The starting design was a 64-residue helical minibinder aimed at VicR, a bacterial two-component response regulator of the OmpR family.

Target sequence: MKILIVEDDGAIVELVSLCLRVSWPDSRIVFTGLAQEGIELADKENPDLIILDLGLPDKSGLEMLKEVRAHSSVPVIILTVRDEESDVVRGLELGADDYITKPFRQMEFVSRAKALLRRQRAGDSGSPISLGQFHFSASRRQITCGEQSVKLTTTEGKMLYCLAQNMGKPVSHNDLSMSIWGEIPADAANSIRVHMRNLRQKLGAIGMQGSIMTKSGTGYLIKK

Starting binder: MSYVERIRELVKNAKGKDPEEVFREYIEIMDEMIASGQPQEEYEKGREIYDDYWIKAWEEYLKQ

Folding the sequences together gives this model.
């Protein structure tokens, strides 16, 4: 397993690396302090997870995220400081799977990384889920209909899986949070709203407009 | 000694130790707690004690 850390503060790289080594002792950690080199390493190294700080000296981590997302659905966790709420929303809109505020709790970081790394592997028994004329592969994080297809981020895939398992029934923000992260973050509802908007846009692009309904005060559901 | 008390002792004695070893010991204690079927409240107490220690240690480390 390979993890890319894009962070210019060496002390933070050490703290993140410590969490990863204890939790995944056989992992290989690659790191850089520069967004441009991070883009190159994301392609060259094919990491299983990217830890991305937004405040990089050469260019914004949001620009790196945008370039990575043009070609990859690799799990991305943003590291952020608490005072830049607008950058968090923009990072999630650009397709980051999650964010963690600095300073971070070790088990919170490990739990969120573990949730994103926990997926069905290629060749497992995960059959596509039928959603009318559409087929959702949770393991490939992909929806197909005929020749049309769309890739999902890990978070979008987990969200759709949870909704599909409860087809026709509302799923609360708390249940979605537990399915995605294994916990309920303080701003879970805001994060879910951003991910849901991205998911809806992708579903609309392949002809699934209006398939996910918001149930005010309750949560979300996917129609049969 | 309760699992929560073992965590208090771990963080009390953490200064000067390798942070990686402290974290590994913490995980071992928490894994034992889960395996023993302790109430969720005990797990949460232990986690809170360790998280408070870690945040303070991180803040001190970054200030240097």
């Amino acid at each position: 397993m390979k993890i890319l850390i894009v962070e210019d503060d060496g002390a933070i790289v050490e703290l993140v690396s410590l969490c990863l080594r204890v939790s995944w002792p056989d992992s290989r950690i690659v790191f850089t302090g520069l967004a441009q080199e991070g883009i190159e390493l994301a392609d060259k190294e094919n990491p299983d997870l990217i830890i991305l700080d937004l405040g990089l000296p050469d260019k914004s981590g949001l620009e790196m995220l945008k370039e990575v997302r043009a070609h990859s659905s690799v799990p991305v966790i943003i590291l952020t400081v608490r005072d830049e709420e607008s950058d968090v929303v923009r990072g999630l809109e650009l397709g980051a799977d999650d964010y963690i505020t600095k300073p971070f709790r070790q088990m919170e970081f490990v739990s969120r990384a573990k949730a994103l790394l926990r997926r069905q592997r290629a060749g497992d028994s995960g059959s596509p889920i039928s959603l009318g004329q559409f087929h959702f592969s949770a393991s490939r994080r992909q929806i197909t209909c005929g020749e049309q297809s769309v890739k999902l981020t890990t978070t979008e895939g987990k969200m759709l899986y949870c909704l599909a398992q409860n087809m026709g029934k509302p799923v609360s923000h708390n249940d979605l949070s537990m399915s995605i992260w294994g916990e309920i973050p303080a701003d879970a509802a805001n994060s879910i709203r951003v991910h849901m908007r991205n998911l809806r846009q992708k579903l609309g692009a392949i002809g699934m407009q209006g398939s996910i309904m918001t149930k005010s005060g309750t949560g979300y559901l996917i129609k049969k | 000694m309760s699992y929560v008390e073992r965590i208090r002792e771990l963080v009390k004695n953490a200064k000067g130790k390798d942070p990686e070893e402290v974290f590994r010991e913490y995980i071992e204690i928490m894994d034992e707690m889960i395996a023993s079927g302790q109430p969720q409240e005990e797990y949460e107490k232990g986690r809170e004690i360790y998280d408070d220690y870690w945040i303070k240690a991180w803040e001190e480390y970054l200030k240097q």

All structures and outcomes here were computed rather than measured, so every verdict on binding is a prediction from a modeled interface.

The binder sat on the target with its second and third helices. From helix 2, F23 lay among the target's L18, V22, Q106, M107 and V110, with Y26 against M107 and E20 forming a salt bridge to target R21. Helix 3 ran along the target's loop from K102 to R105. There, the binder's D51 paired with R105, Y50 hydrogen-bonded to neighboring Q106, and W54 hydrogen-bonded to the backbone of F104. Binder residues I55, W58 and Y61 extended the packing toward the target helix bearing A11 and L15.

Each mutant was built on, and compared with, the best design so far, called the template.

## Mutant 1: F23 and E59

F23->L with E59->W was predicted to be damaging, and no reliable bound pose emerged. The binder's F23 had bridged two target helices, while E59 had no lasting contact. Leucine offers less surface than a phenyl ring, and tryptophan added bulk where a charge had been, but either could have been responsible.

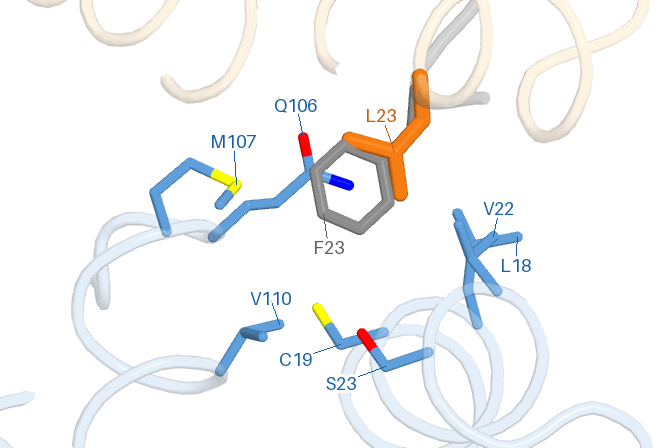
F23->L near target L18, V22, M107 and V110, with the old side chain in gray, the new one in orange and target residues in blue. Dashes in these pictures mark polar contacts in a single prediction; some don't hold up in repeat predictions, and the text doesn't count them.

## Mutant 2: P19 and R24

With P19->W and R24->E, computed binding went down sharply, and the binder could not be placed with confidence. These helix 2 residues had only grazed the target, P19 at L18 and R24 at V22. Such light contacts explain little, though a large ring or a reversed charge may have disturbed the edge of the interface.

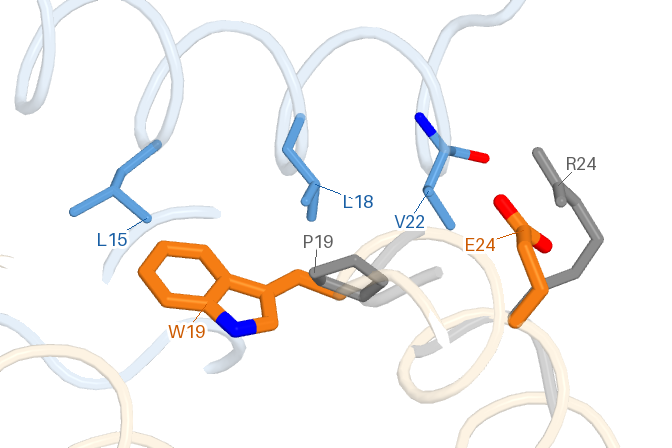
P19->W and R24->E, laid onto the template's pose, beside target L15, L18 and V22.

## Mutant 3: F23 and I55

The pairing of F23->L and I55->A was predicted to be tolerated, scoring about level with the template, which was kept. The pose shifted, however. Leucine touched target L18, C19 and V22 but not Q106, M107 or V110, and alanine gave up isoleucine's hold on P103 and R105. The hydrogen bonds from the binder's Y50 and W54 also disappeared.

New contacts apparently compensated: binder I27 met V110, M30 met M107, and D31 formed a salt bridge with target K114. Leucine at 23 could therefore be accommodated, at least in this rearranged interface.

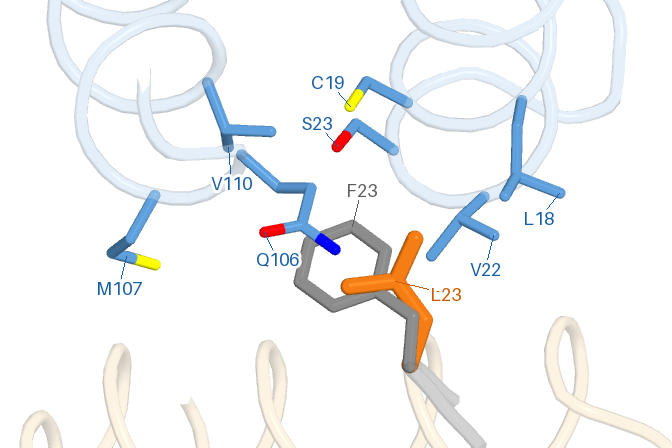
F23->L among target L18, C19, V22, Q106, M107 and V110.

## Mutant 4: R47 and W58

Computed binding went up with R47->K and W58->Y, and this mutant became the template. Binder position 47 made no steady contact with either side chain. At 58, tyrosine kept tryptophan's packing on target L15, P103 and F104 while letting go of I12 and K102, and the binder's L62 now reached A11. A smaller aromatic ring may have let the end of helix 3 settle better, although the two changes were not tested separately.

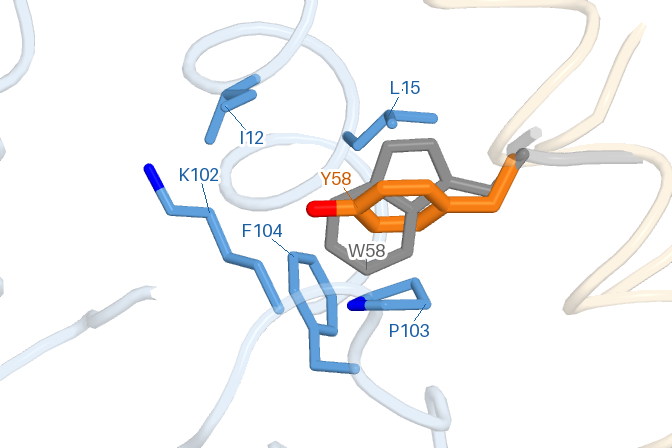
W58->Y beside target I12, L15, K102, P103 and F104.

## Mutant 5: P19 and E20

P19->S plus E20->K was predicted to be severely damaging and left no dependable pose. In the template, both binder residues rested on target L18, and E20 also touched V22 and paired with R21. Lysine would face that arginine with a like charge, a plausible cause, while serine would offer little nonpolar surface to L18.

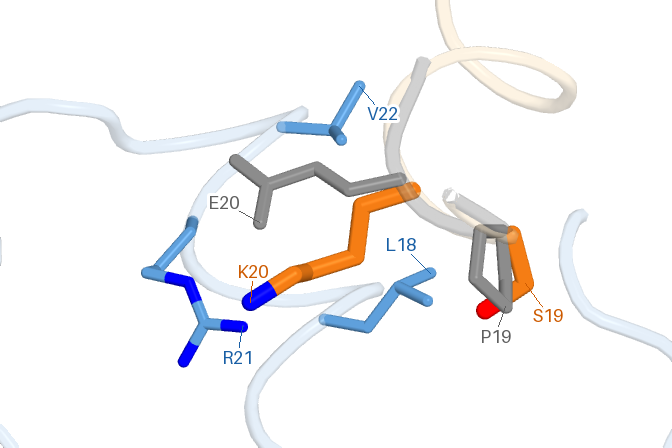
E20->K and P19->S, overlaid on the template's pose, near target L18, R21 and V22.

## Mutant 6: P19 and W54

Combining P19->F with W54->F drove computed binding far down, with no trustworthy placement of the binder. W54 had packed against target L15, R105 and Q106 and hydrogen-bonded to the backbone of F104. Phenylalanine lacks the indole NH that can donate such a bond. That loss may have mattered, as may the new ring at 19, next to target L18.

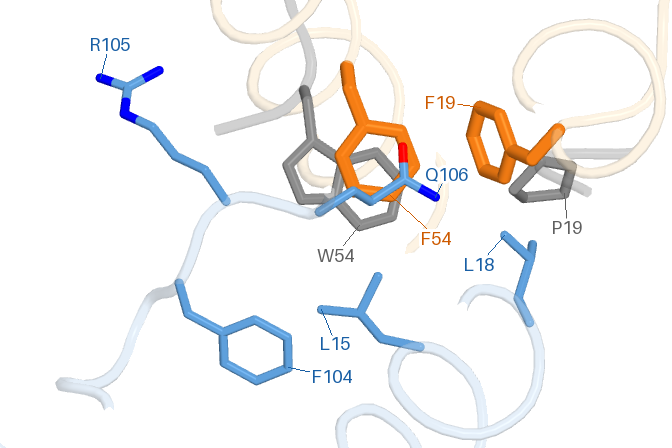
W54->F and P19->F with target L15, L18, F104, R105 and Q106.

## Mutant 7: Y61 and L62

Y61->F and L62->A were predicted to be tolerated, leaving the score about the same and the template in place. Near the end of helix 3, phenylalanine preserved tyrosine's packing on target A11 and L15 and also met E14. Alanine only brushed D9, A11 and I12, where leucine had rested on A11, and the binder's Y58 picked up I12. The hydroxyl at 61 thus seemed dispensable.

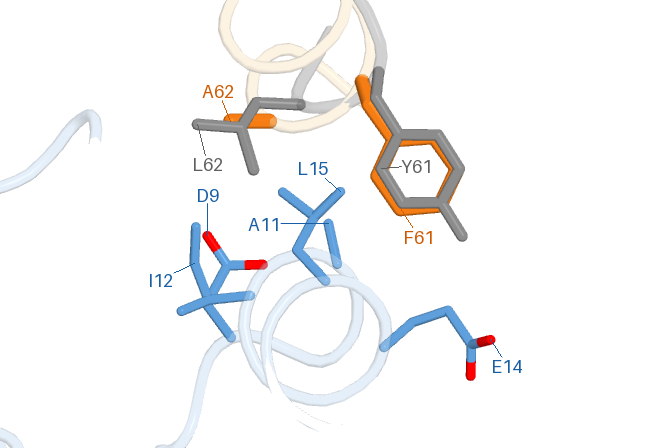
Y61->F and L62->A alongside target D9, A11, I12, E14 and L15.

## Mutant 8: E20 and Y58

A steep drop in computed binding followed E20->W and Y58->V, and the model found no convincing pose. Tryptophan could not reproduce the salt bridge from binder E20 to target R21, and valine was probably too short to cover L15, P103 and F104 as Y58 had. Both contacting helices were altered, so the blame could not be divided.

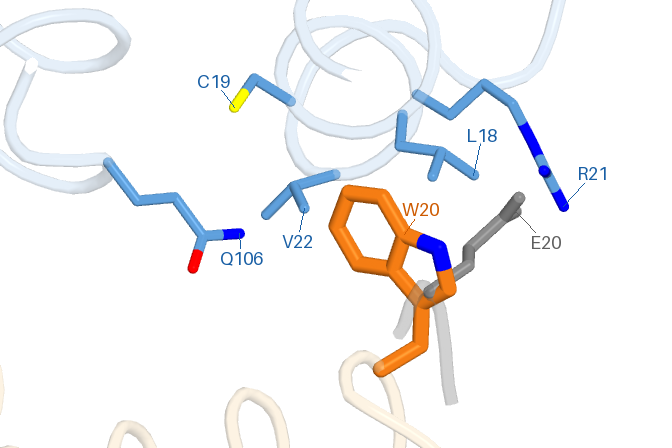
E20->W near target L18, C19, R21, V22 and Q106.

## Mutant 9: Y26 and S36

Y26->F together with S36->A was predicted to be damaging. Each change removed a hydroxyl from helix 2. Phenylalanine still leaned on target M107, position 36 stayed out of steady contact, and the binder's P19 slipped off L18. These small differences did not clearly account for the decline.

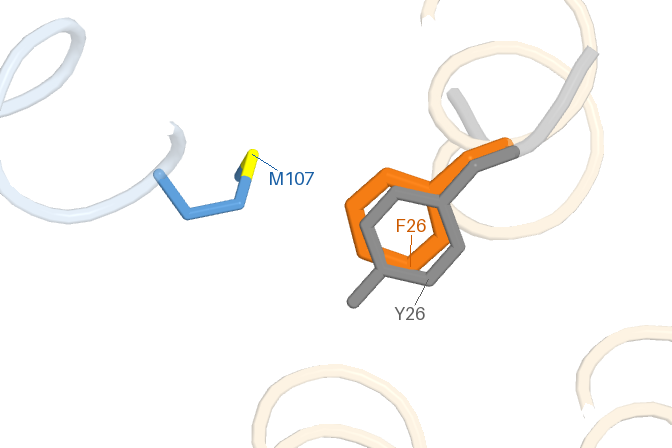
Y26->F next to target M107.

## Mutant 10: F23 and Y58

Computed binding fell a long way with F23->I and Y58->I. At binder position 23, isoleucine retained target L18, V22 and Q106 but lost M107 and V110. At 58 it held L15 but lost P103 and F104. The binder's Y61 also left L15, though W54 gained C19. The branched side chains seemed unable to span these patches from one side to the other as the rings had.

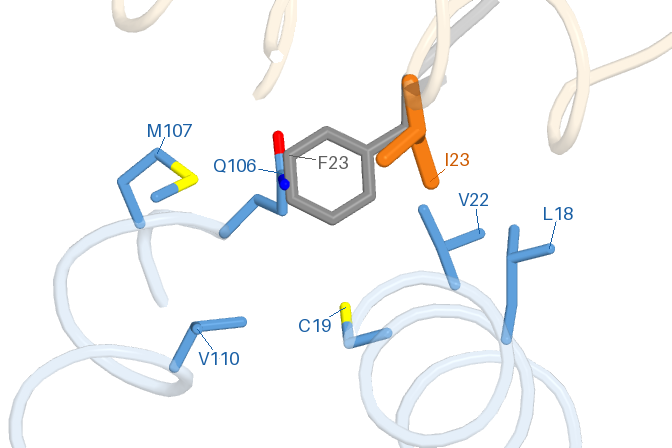
F23->I among target L18, C19, V22, Q106, M107 and V110.

## Mutant 11: E20 and F23

E20->K with F23->Y was predicted to be highly damaging, and the bound pose was too uncertain to interpret. Lysine again replaced the binder's acidic partner for target R21, while tyrosine brought a hydroxyl to the largely nonpolar patch around V22, M107 and V110. Since E20->K had already appeared in a mutant that fared as poorly, this said little about tyrosine itself.

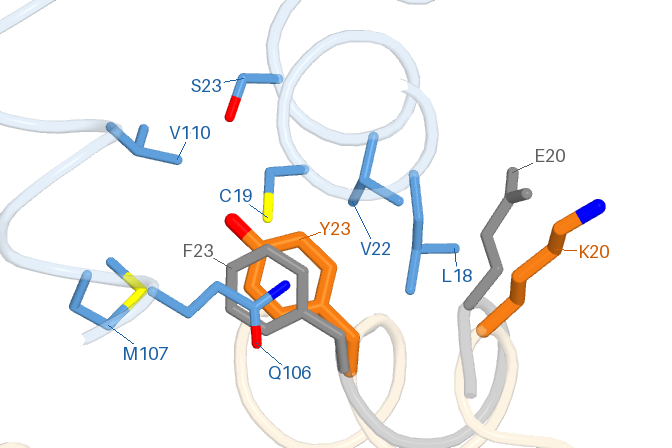
F23->Y and E20->K, shown with target L18, C19, V22, Q106, M107 and V110.

## Mutant 12: Y58 and Y61

Y58->W and Y61->W sent computed binding down. Tryptophan at binder position 58 kept target L15, P103 and F104 and regained K102. At 61 it touched E14 and L15 but lost A11, as did the binder's L62. Bigger rings may have held the helix end away from A11, which would fit mutant 4, though neither change was isolated.

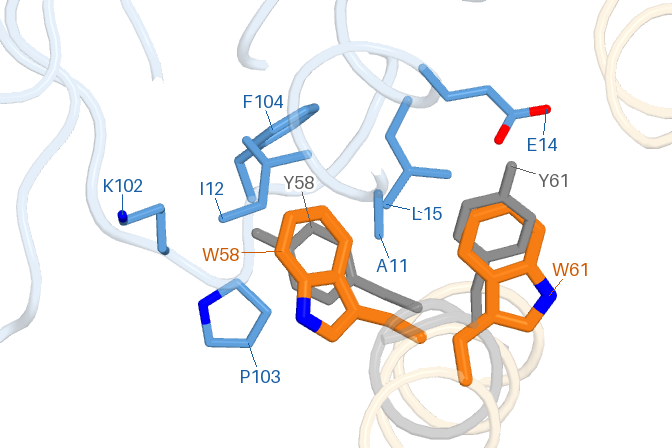
Y58->W and Y61->W against target A11, I12, E14, L15, K102, P103 and F104.

## Mutant 13: F23 and Y58

The prediction for F23->T with Y58->I was heavy damage. Threonine touched target V22 and hydrogen-bonded to Q106 but gave up L18, M107 and V110. Isoleucine reached L15 and P103 without F104. Elsewhere on the binder, W54 gained L18 and I55 gained F104, while E20 lost V22. A new hydrogen bond and some repacking evidently did not make up for the two missing rings.

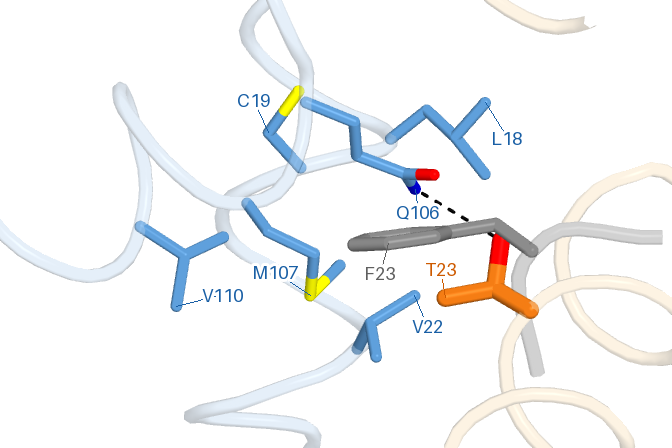
F23->T amid target L18, C19, V22, Q106, M107 and V110.

## Mutant 14: R24 and Y58

Under R24->D and Y58->M, computed binding dropped steeply and no pose could be trusted. Methionine is hydrophobic but flexible, and may have been a poor substitute for the flat ring against target L15, P103 and F104. Binder R24 had only skimmed V22, yet an acid there had also featured in mutant 2, so either change was suspect.

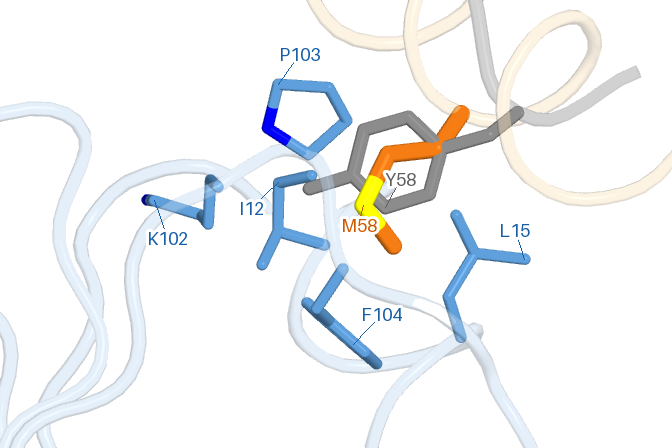
Y58->M beside target I12, L15, K102, P103 and F104.

## Mutant 15: P19 and D52

P19->L with D52->E was predicted to be advantageous, and both changes were carried into a new template. Leucine packed on target L18 as proline had, binder position 52 remained without a steady contact, and the binder's F23 came away from L18. No new contact explained the gain. Leucine may suit L18 better than the bulky rings or polar serine tried earlier, and glutamate generally favors a helix more than aspartate does, so either could have helped.

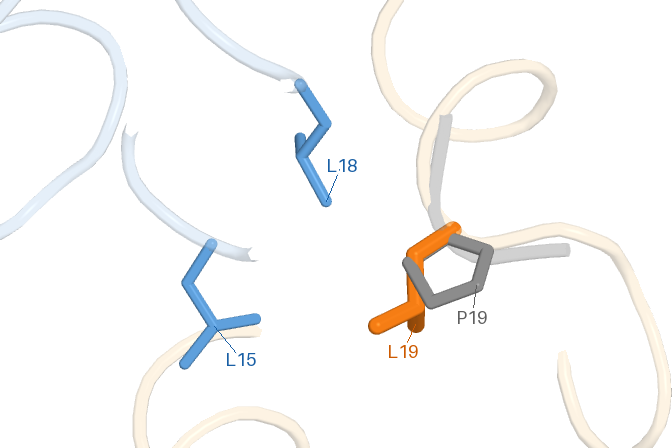
P19->L near target L15 and L18.

## Mutant 16: I27 and D51

Computed binding declined with I27->L and D51->N. Leucine kept the binder's contact with target M107. Asparagine still lay against R105 but, being neutral, could not form aspartate's salt bridge, and the binder's E20 also lost its packing on R21. The missing charge pair was the likeliest cause.

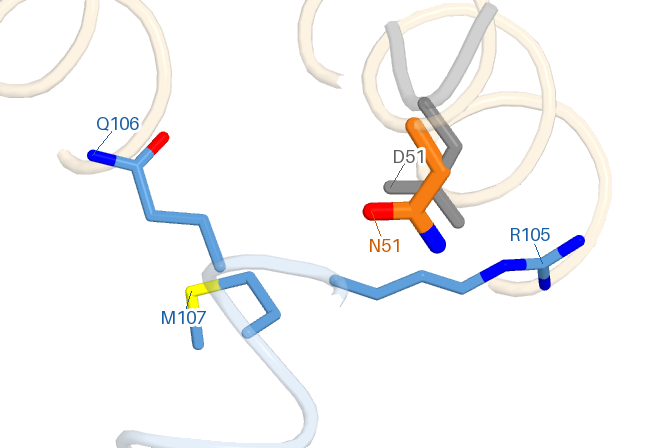
D51->N with target R105, Q106 and M107.

## Mutant 17: Y61 and K63

Y61->K and K63->S were predicted to be damaging, even though the new lysine formed a salt bridge with target E14. It also kept L15 but lost A11, while binder position 63 had no steady contact before or after. An exposed ion pair may have been worth less than the ring's packing, though serine could also have weakened the helix end.

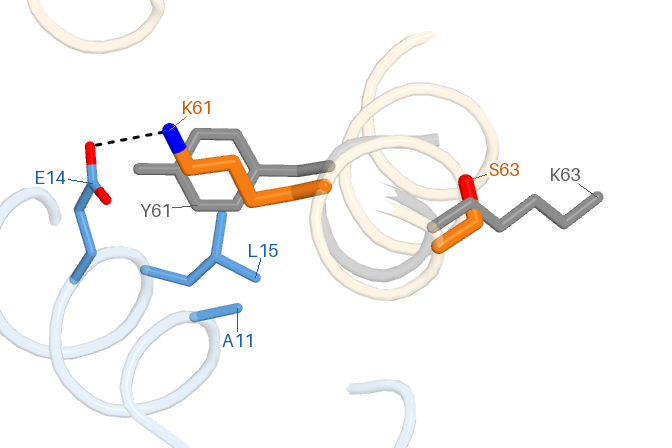
Y61->K and K63->S near target A11, E14 and L15.

## Mutant 18: D51 and A57

With D51->N and A57->V, computed binding went down. Asparagine again touched target R105 without a salt bridge. Valine, like alanine, made no lasting contact, and the binder's L62 lost A11. Two declines with different companion changes strengthened the case for a negative charge at 51, without proving it.

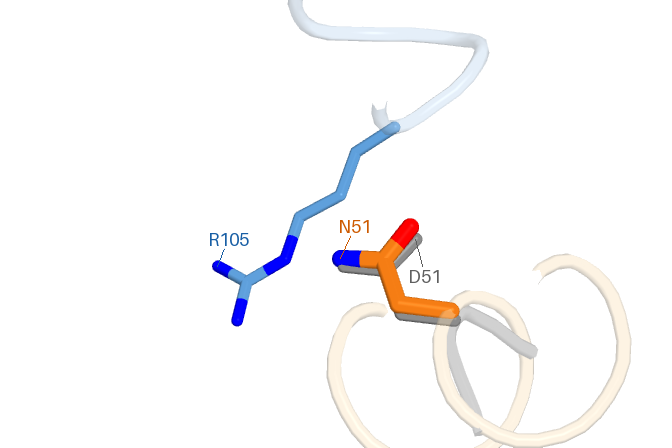
D51->N next to target R105.

## What the target wants

The best design overall was mutant 15, carrying P19->L, R47->K, D52->E and W58->Y. It had a confidently modeled interface and far better computed binding than the starting design.

Final binder: MSYVERIRELVKNAKGKDLEEVFREYIEIMDEMIASGQPQEEYEKGKEIYDEYWIKAYEEYLKQ

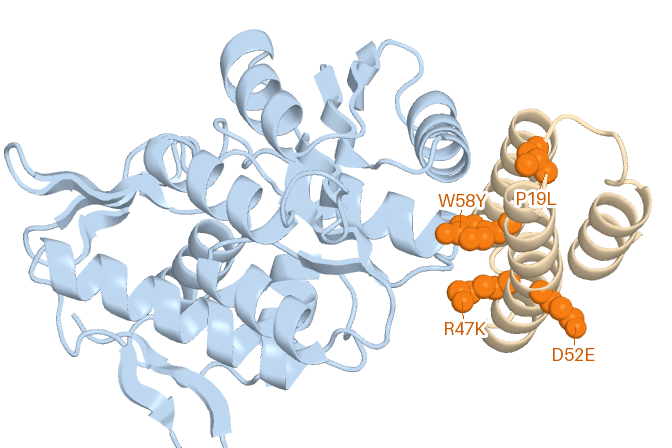
The final complex, with the target in pale blue, the binder in pale orange and side chains that differ from the start as orange spheres.

Because changes came in pairs, the preferences at single positions are inferences. The predictions favored an aromatic core on the binder: F23 across target C19, V22, M107 and V110, W54 against L15 and hydrogen-bonded to the F104 backbone, and Y58 over L15, P103 and F104. Leucine at 23 was tolerated only in a shifted pose. Around this core, they favored acids at binder positions 20 and 51, facing target R21 and R105. Leucine at 19 suited target L18, and tyrosine or phenylalanine at 61 suited A11 and L15. The binder's Y50 supplied a hydrogen bond to Q106 but was never varied.

The predictions argued against removing either acid, putting a nonaromatic residue at 58, or shrinking 23 to isoleucine or threonine. Phenylalanine at 54, large rings at 19 and acids at 24 also appeared only in mutants with much poorer computed binding. Adding a polar contact at the expense of a well-packed ring did not pay off in these models.